User: An aspartate sits at the end of a helix in my target, a HEAT repeat domain-containing protein from Hyphomicrobiales. How does this 63-residue minibinder meet it?

Target: MYIEKDALVGRCEPVSARVVRAAHLARQCVDQHQPDQVRAQAEAALTLLLDDPSPKVRMAMADVLSTSVHSPLHIVTALVADQPEVAGYILARSTLLNDADLIDRVAYGAPTMQVLIAARPHVSFAVSAAIAELGSNDAVD

Starting binder: MSEVKKKLEKLSERFLEKFGHKNPHFEAYIEEKIEKARKSGKSDDDIEKEMLQLFDFLEKLLA

Here is the predicted structure of the unmutated complex.
Amino acid sequence: MYIEKDALVGRCEPVSARVVRAAHLARQCVDQHQPDQVRAQAEAALTLLLDDPSPKVRMAMADVLSTSVHSPLHIVTALVADQPEVAGYILARSTLLNDADLIDRVAYGAPTMQVLIAARPHVSFAVSAAIAELGSNDAVD
Amino acid sequence: MSEVKKKLEKLSERFLEKFGHKNPHFEAYIEEKIEKARKSGKSDDDIEKEMLQLFDFLEKLLA
Repeated sequence: MYIEKDALVGRCEPVSARVVRAAHLARQCVDQHQPDQVRAQAEAALTLLLDDPSPKVRMAMADVLSTSVHSPLHIVTALVADQPEVAGYILARSTLLNDADLIDRVAYGAPTMQVLIAARPHVSFAVSAAIAELGSNDAVD
Repeated sequence: MSEVKKKLEKLSERFLEKFGHKNPHFEAYIEEKIEKARKSGKSDDDIEKEMLQLFDFLEKLLA
């Protein structure tokens, strides 16, 4: 009977608190000084938060994870497939994406994906060629 | 492994109540984690123990 009038239905932590927690979990997940169990728990929690309805929460974890080589690949892969505000951190910064991943995003994604990939500090010749080729598709004929 | 499935369903229901939609990334992750553990030679009893510890942590997180 607890559930019908429970103030808990539809109550979740404020977005600002969930943002802080997501960033903290992301830092724990990639911190090599943390025990393995702490990192595994953080990874599982971040995987759950991939489905958080707030893009600000997903952006917070993407921001932290985008700069670490220790970020779990399945989380990075999901974040790069997320909406532009979230994916932008990964597309602009992550070294875990190889050329094939970036080329797929250029070929598959909206124009905003191409701009984000072109903004990376270092873009390989293969990725640059893909951007140039796909940016002029309407001139093929 | 029925107890793990039960706990996963409860966690998914709590997520849905708090956030208003499902958690398909997490459900897929748990299924893959179990499959990888079986391929590595872990017994179902060991996998169950590890998953229940993880779900207890996550339930506290969502509380």

Reply: All structures and outcomes here are computed predictions, plausible but not verified by measurement. The aspartate, target D51, hydrogen bonds with H25 in the binder's second helix. The binder's first helix reaches toward target C12 and P53, while its third lies along target Q41, A44, A45 and L48.

User: What happens with L to R at position 58 and L to Y at position 61 of the binder?

Reply: Both third-helix leucines touch target A45, with L58 also on target A44 and L61 on target R21. The variant is predicted to impair binding. The binder shifts, placing R58 against target L48 and Y61 against target L25 and A45. The alanine patch may suit neither charge nor added bulk.

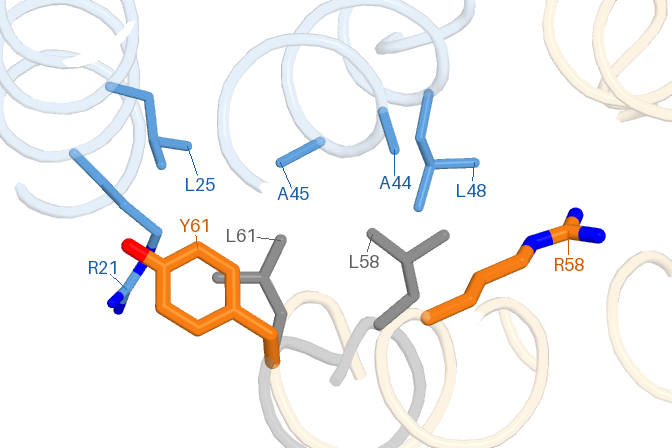
L to R at position 58 and L to Y at position 61 near target A45 and L48, with old side chains gray, new ones orange and target residues blue. Each close-up shows one of several predicted models, with close polar atoms joined by dashes; the discussion ignores those that don't recur across predictions.

User: And H to F at position 25 with F to L at position 26?

Reply: H25 touches target L50 besides bonding to D51, and F26 rests on target T47 and L48. The modelled interface deteriorates. F25 contacts target L50 and A78, while L26 keeps only target L48. Phenylalanine's ring cannot replace histidine's hydrogen bonding, and a new bond from binder H21 to target D51 apparently does not compensate.

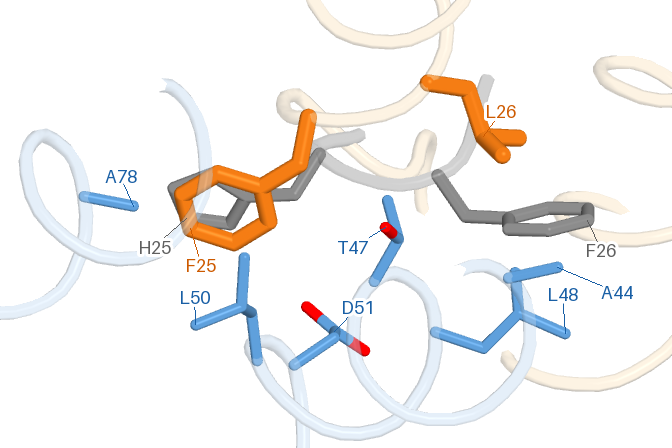
H to F at position 25 and F to L at position 26, with target L48, L50 and D51.

User: What about F to M at position 15, plus L to F at positions 58 and 62?

Reply: F15, in the first helix, touches target L48 and D51; the leucines cover target A44, A45 and L48. This is expected to reduce affinity greatly. No reliable binding arrangement emerges, so crowding by the new rings is only a guess.

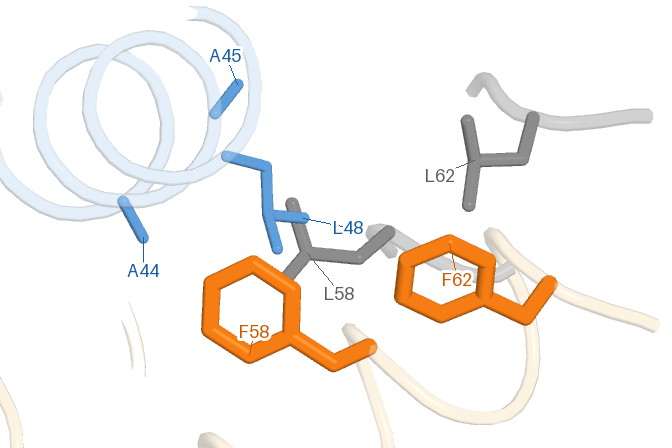
L to F at positions 58 and 62, with target A44, A45 and L48.

User: How do N to Y at position 23 and P to H at position 24 fare?

Reply: Both residues touch target D51 where the binder's loop enters its second helix, and N23 also meets target L48. The modelled interface deteriorates sharply. H24 hydrogen bonds to target D51, but Y23 keeps only target L48, and the first helix loses contacts. Asparagine and proline may help shape this turn.

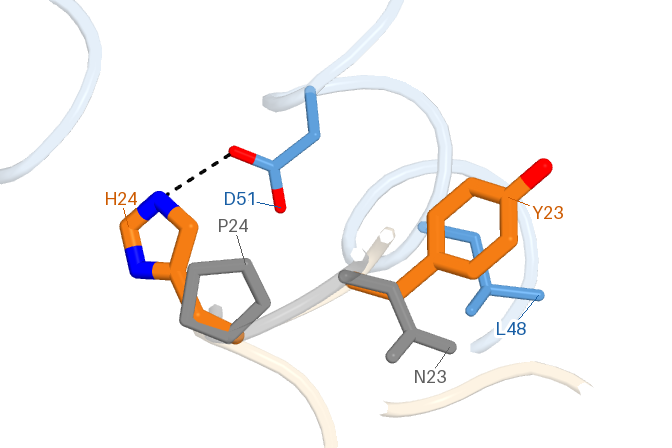
N to Y at position 23 and P to H at position 24, with target L48 and D51.

User: Consider P to E at position 24, F to S at position 26 and Y to Q at position 29.

Reply: P24 meets target D51, and F26 covers target T47 and L48. Y29 lies on target A44, T47 and H74 and hydrogen bonds to target E43. These mutations are predicted to impair binding severely. The binder's placement becomes uncertain, plausibly because aromatic packing disappears and a negative charge arrives near the aspartate.

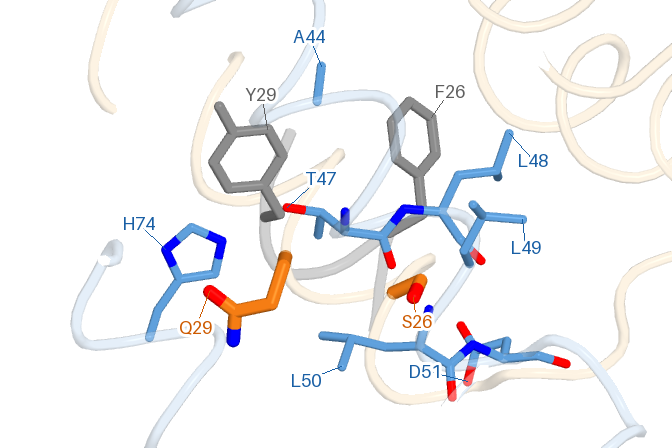
F to S at position 26 and Y to Q at position 29, overlaid on the earlier pose, with target T47, L48 and H74.

User: What of K to H at position 22 with F to G at position 57?

Reply: The loop's K22 only grazes target D51, while F57 leans on target Q41. Affinity is expected to fall. H22 remains marginal, G57 hardly reaches target Q41, and the binder shifts. Glycine removes packing and may loosen the third helix.

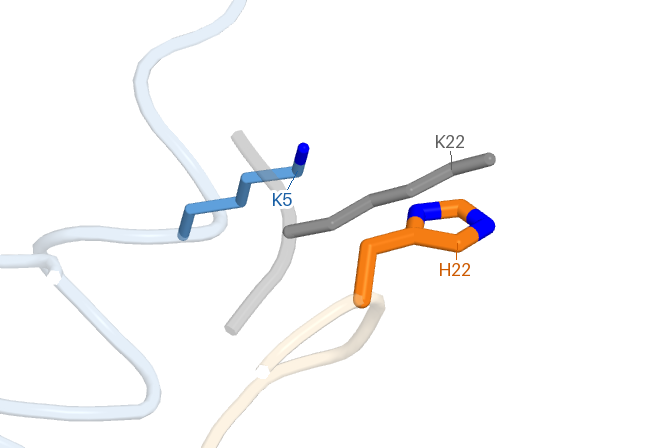
K to H at position 22, with target K5.

User: And Y to F at position 29 with D to E at position 46?

Reply: Y29 has that hydrogen bond to target E43; D46, in the third helix, has no consistent target contact. The modelled interface improves, and this variant replaces the start as the working design. F29 loses the bond but lies against target E43, A44, T47 and H74, while E46 stays uninvolved. The ring probably matters more than its hydroxyl, though glutamate could also help by favoring a helix.

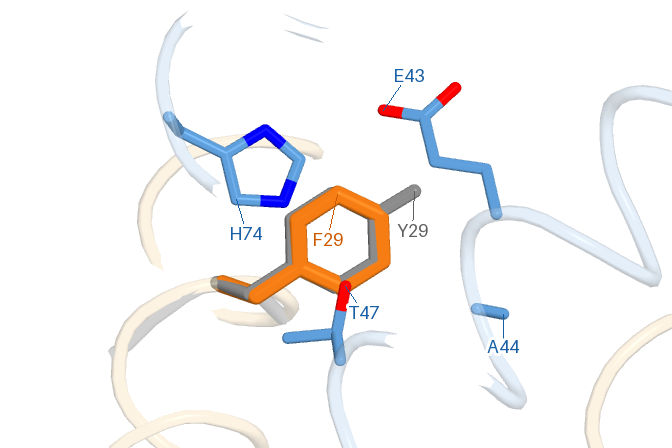
Y to F at position 29, with target E43, A44, T47 and H74.

User: What follows from F to Y at position 15, H to V at position 21 and N to K at position 23?

Reply: In the working design, F15 touches target L48 and D51, H21 target P53, and N23 target D51. The combination is expected to reduce affinity. Y15 keeps target L48 and K23 meets target L48 and D51, but V21 disengages. An altered loop may be pulling the binder out of position.

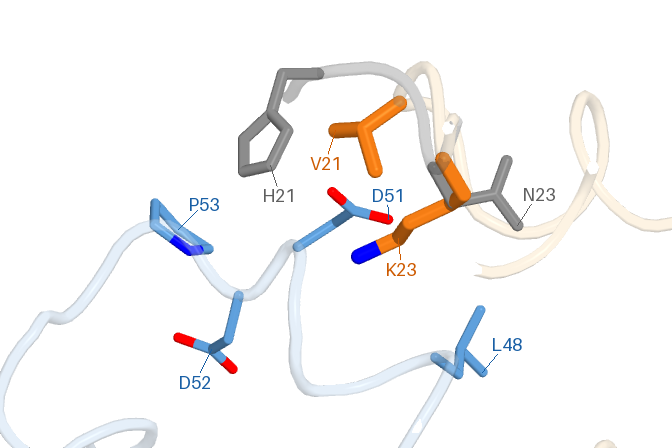
H to V at position 21 and N to K at position 23, with target L48, D51 and P53.

User: How about L to A at position 8 and F to V at position 57?

Reply: L8, in the first helix, makes no lasting target contact; F57 rests on target Q41. The pair is predicted to impair binding. V57 still reaches that glutamine, but the binder moves and its E17 loses a salt bridge to target R11. Shrinking L8 might disturb the binder's own packing, although neither mutation is isolated.

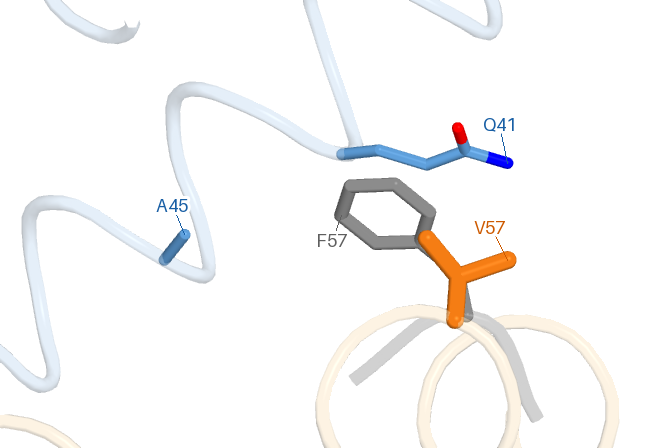
F to V at position 57, with target Q41 and A45.

User: Take N to D at position 23, F to Y at position 29 and L to H at position 54.

Reply: N23 touches target D51, F29 spans target E43, A44, T47 and H74, and the third helix's L54 meets target Q41 and A44. The modelled interface deteriorates badly, leaving no dependable pose. Since the starting design accommodates Y29, likelier causes are repulsion between binder D23 and target D51, or lost nonpolar packing at position 54.

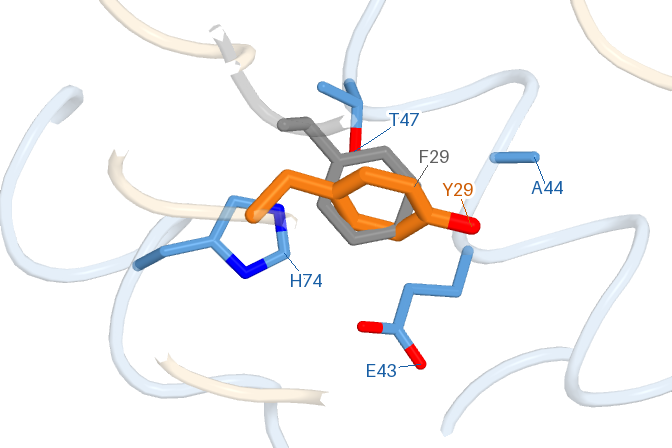
F to Y at position 29, with target E43, T47 and H74.

User: What do F to Y at position 19 and P to M at position 24 do?

Reply: F19, in the first helix, contacts target C12, R18, D52 and P53; P24 contacts target D51. They are expected to reduce affinity when mutated this way. In the shifted pose, Y19 merely brushes target V9 and M24 has no stable partner. The hydroxyl may fit poorly, or the turn may miss proline's rigidity.

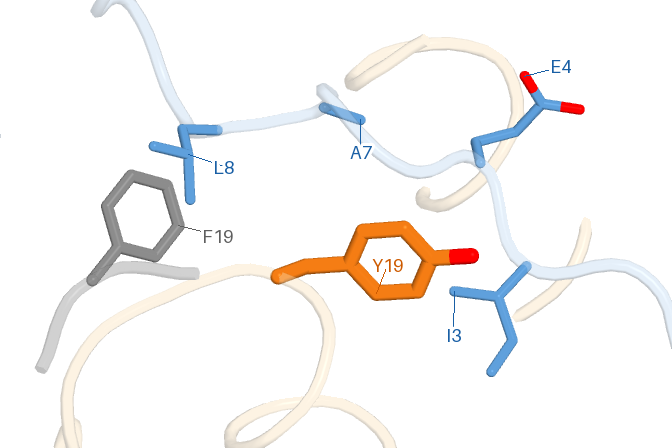
F to Y at position 19, the old binder overlaid on the new pose, with target I3, E4, A7 and L8.

User: And E to Q at position 17, with F to Y at positions 19 and 26?

Reply: E17 pairs with target R11, F19 has the contacts just described, and F26 sits on target L48. This variant is predicted to impair binding greatly, and its placement is unresolved. Burying hydroxyls could be costly, and the charge pair is also removed.

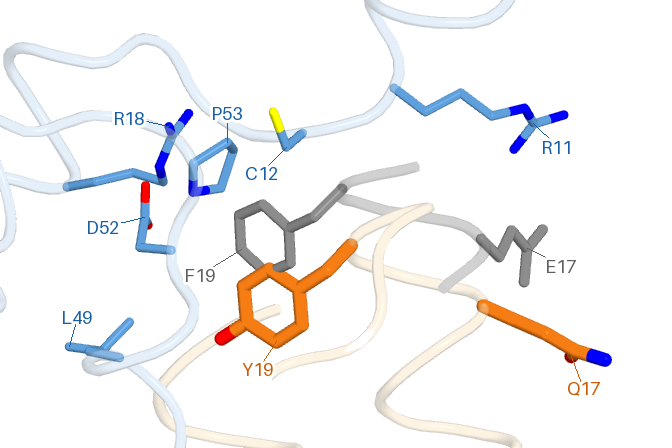
E to Q at position 17 and F to Y at position 19, overlaid on the earlier pose, with target R11, C12 and P53.

User: What about F to M at position 15, L to A at position 58 and L to G at position 62?

Reply: F15 touches target L48 and D51, L58 covers target A44, A45 and L48, and L62 skims target L48. A large reduction in affinity is expected. No convincing pose appears, perhaps because too little nonpolar surface remains to cover the target helix.

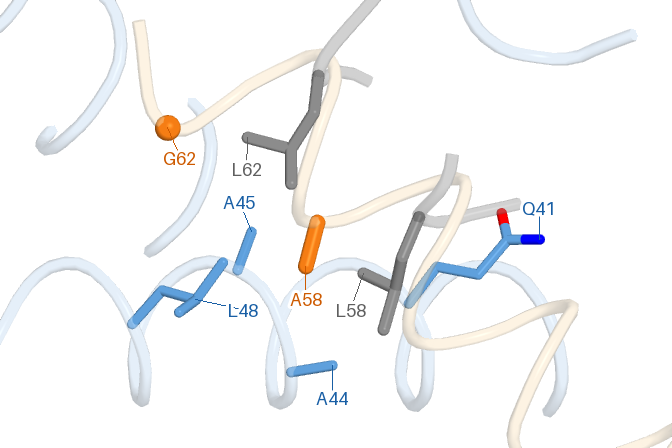
L to A at position 58 and L to G at position 62, with target A44, A45 and L48.

User: How do E to T at position 17, F to L at position 57 and L to V at position 58 fare?

Reply: E17 pairs with target R11, F57 meets target Q41, and L58 covers target A44, A45 and L48. Together the mutations are expected to enhance affinity, and all enter the working design. T17 loses the salt bridge, L57 keeps target Q41, and V58 keeps the alanines. The binder resettles, bringing F19 onto target L48 and the F26 backbone into a hydrogen bond with target D51. Smaller nonpolar side chains may permit this seating, but no single mutation can be credited.

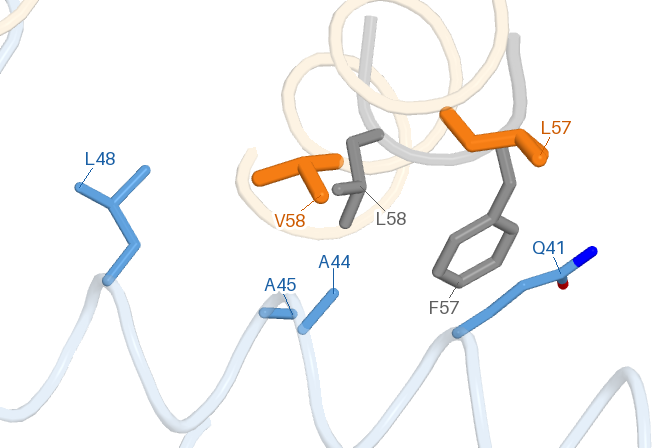
F to L at position 57 and L to V at position 58, with target Q41, A44 and A45.

User: Consider F to L at position 26 with L to W at position 61.

Reply: F26 has that backbone bond and covers target T47 and L48; L61 touches target Q41 and A45. The modelled interface deteriorates sharply. W61 bonds to the backbone of target I3 and contacts target I3, L8, A44, A45 and L48. However, L26 keeps only target L48, and binder H21 releases target D51. Tryptophan may gain its contacts by drawing the binder off the aspartate.

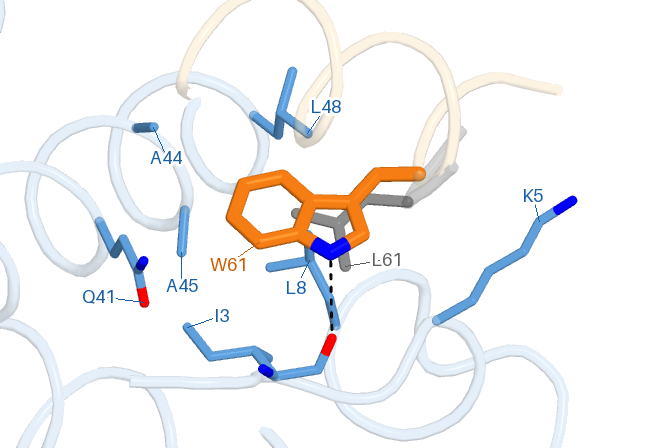
L to W at position 61, the old binder overlaid on the new pose, with target I3, L8 and A45.

User: What of F to Y at position 55 and L to V at position 57?

Reply: In the third helix, F55 has no regular target partner, and L57 touches target Q41. The variant is predicted to improve binding and becomes the working design. Y55 stays off the target, V57 retains target Q41, and binder L62 gains target R21. These contacts explain little, though valine's presence here suggests that the earlier setback with V57 reflects the position 8 mutation or different surroundings.

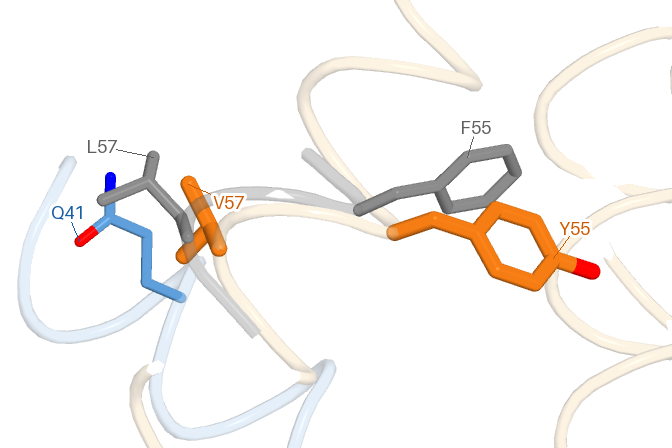
F to Y at position 55 and L to V at position 57, with target Q41.

User: And K to N at position 22 with V to Y at position 58?

Reply: K22 grazes target D51, while V58 sits against target A44, A45 and L48. The change is expected to reduce affinity drastically. The binder finds no well-defined position, plausibly because tyrosine is too large for the space over the alanines.

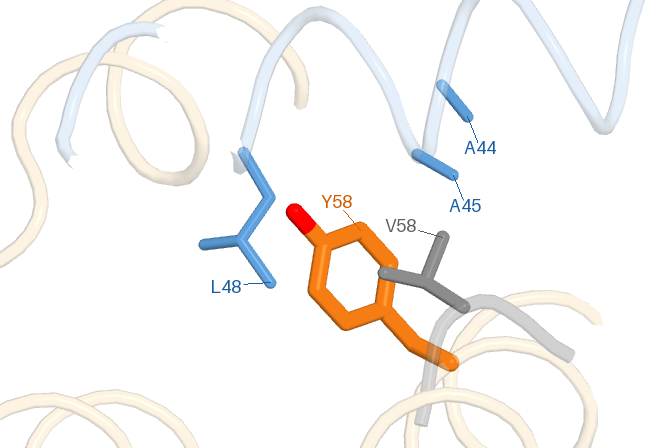
V to Y at position 58, overlaid on the earlier pose, with target A44, A45 and L48.

User: What happens with K to R at position 18 and H to R at position 25?

Reply: K18, in the first helix, lightly touches target G10, R11 and C12; H25 rests on target L50 and bonds to target D51. This is predicted to impair binding severely, with no trustworthy pose. Arginine's charge complements aspartate, but its length may prevent the fit that histidine achieves.

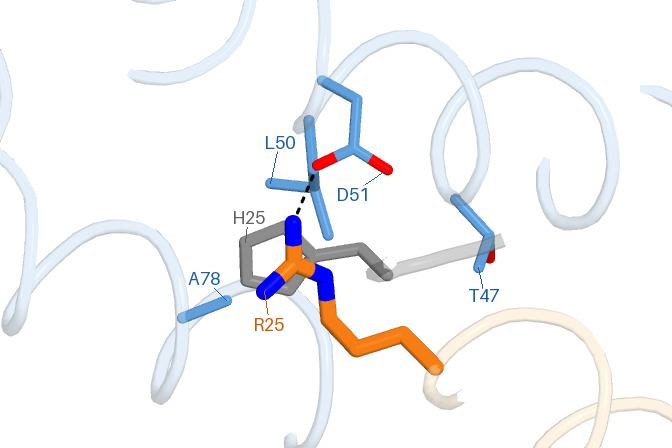
H to R at position 25, with target T47, L50, D51 and A78.

User: Which design is best overall?

Reply: The working design, whose modelled interface is confidently placed and greatly improves on the start. It carries E to T at position 17, Y to F at position 29, D to E at position 46, F to Y at position 55, F to V at position 57 and L to V at position 58.

Final binder: MSEVKKKLEKLSERFLTKFGHKNPHFEAFIEEKIEKARKSGKSDDEIEKEMLQLYDVVEKLLA

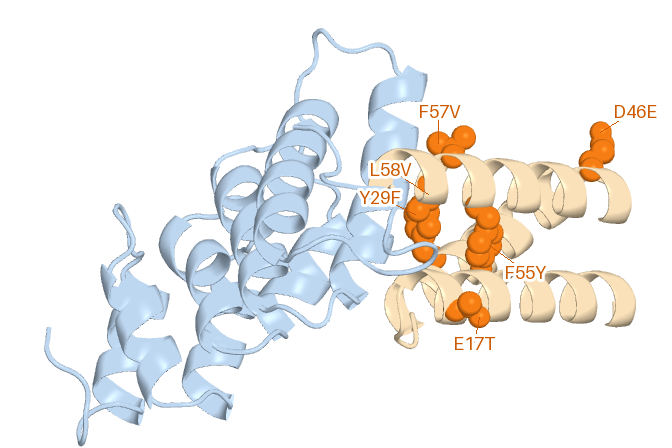
The whole final complex, with the target pale blue, the binder pale orange and side chains that differ from the start as orange spheres.

User: So what does this target want from a binder?

Reply: The predictions favor hydrogen bonds around target D51, supplied by binder H21, H25 and the F26 backbone, with N23 and P24 preserved in the turn. Beside these, they favor phenylalanines: F15, F19 and F26 on target L48, and F29 on target A44, T47 and H74. Along the binder's third helix they favor aliphatic side chains, with V57 on target Q41 and V58 over target A44 and A45, flanked by binder L54, L61 and L62.

Because the mutations come in groups, individual rules remain inferences. Still, the predictions argue against aromatic, charged or very small residues at position 58, against bulky rings at 61, and against replacing H25 or F26. The salt bridge to target R11 appears expendable, whereas extra contacts elsewhere do not seem to repay a loosened hold on target D51.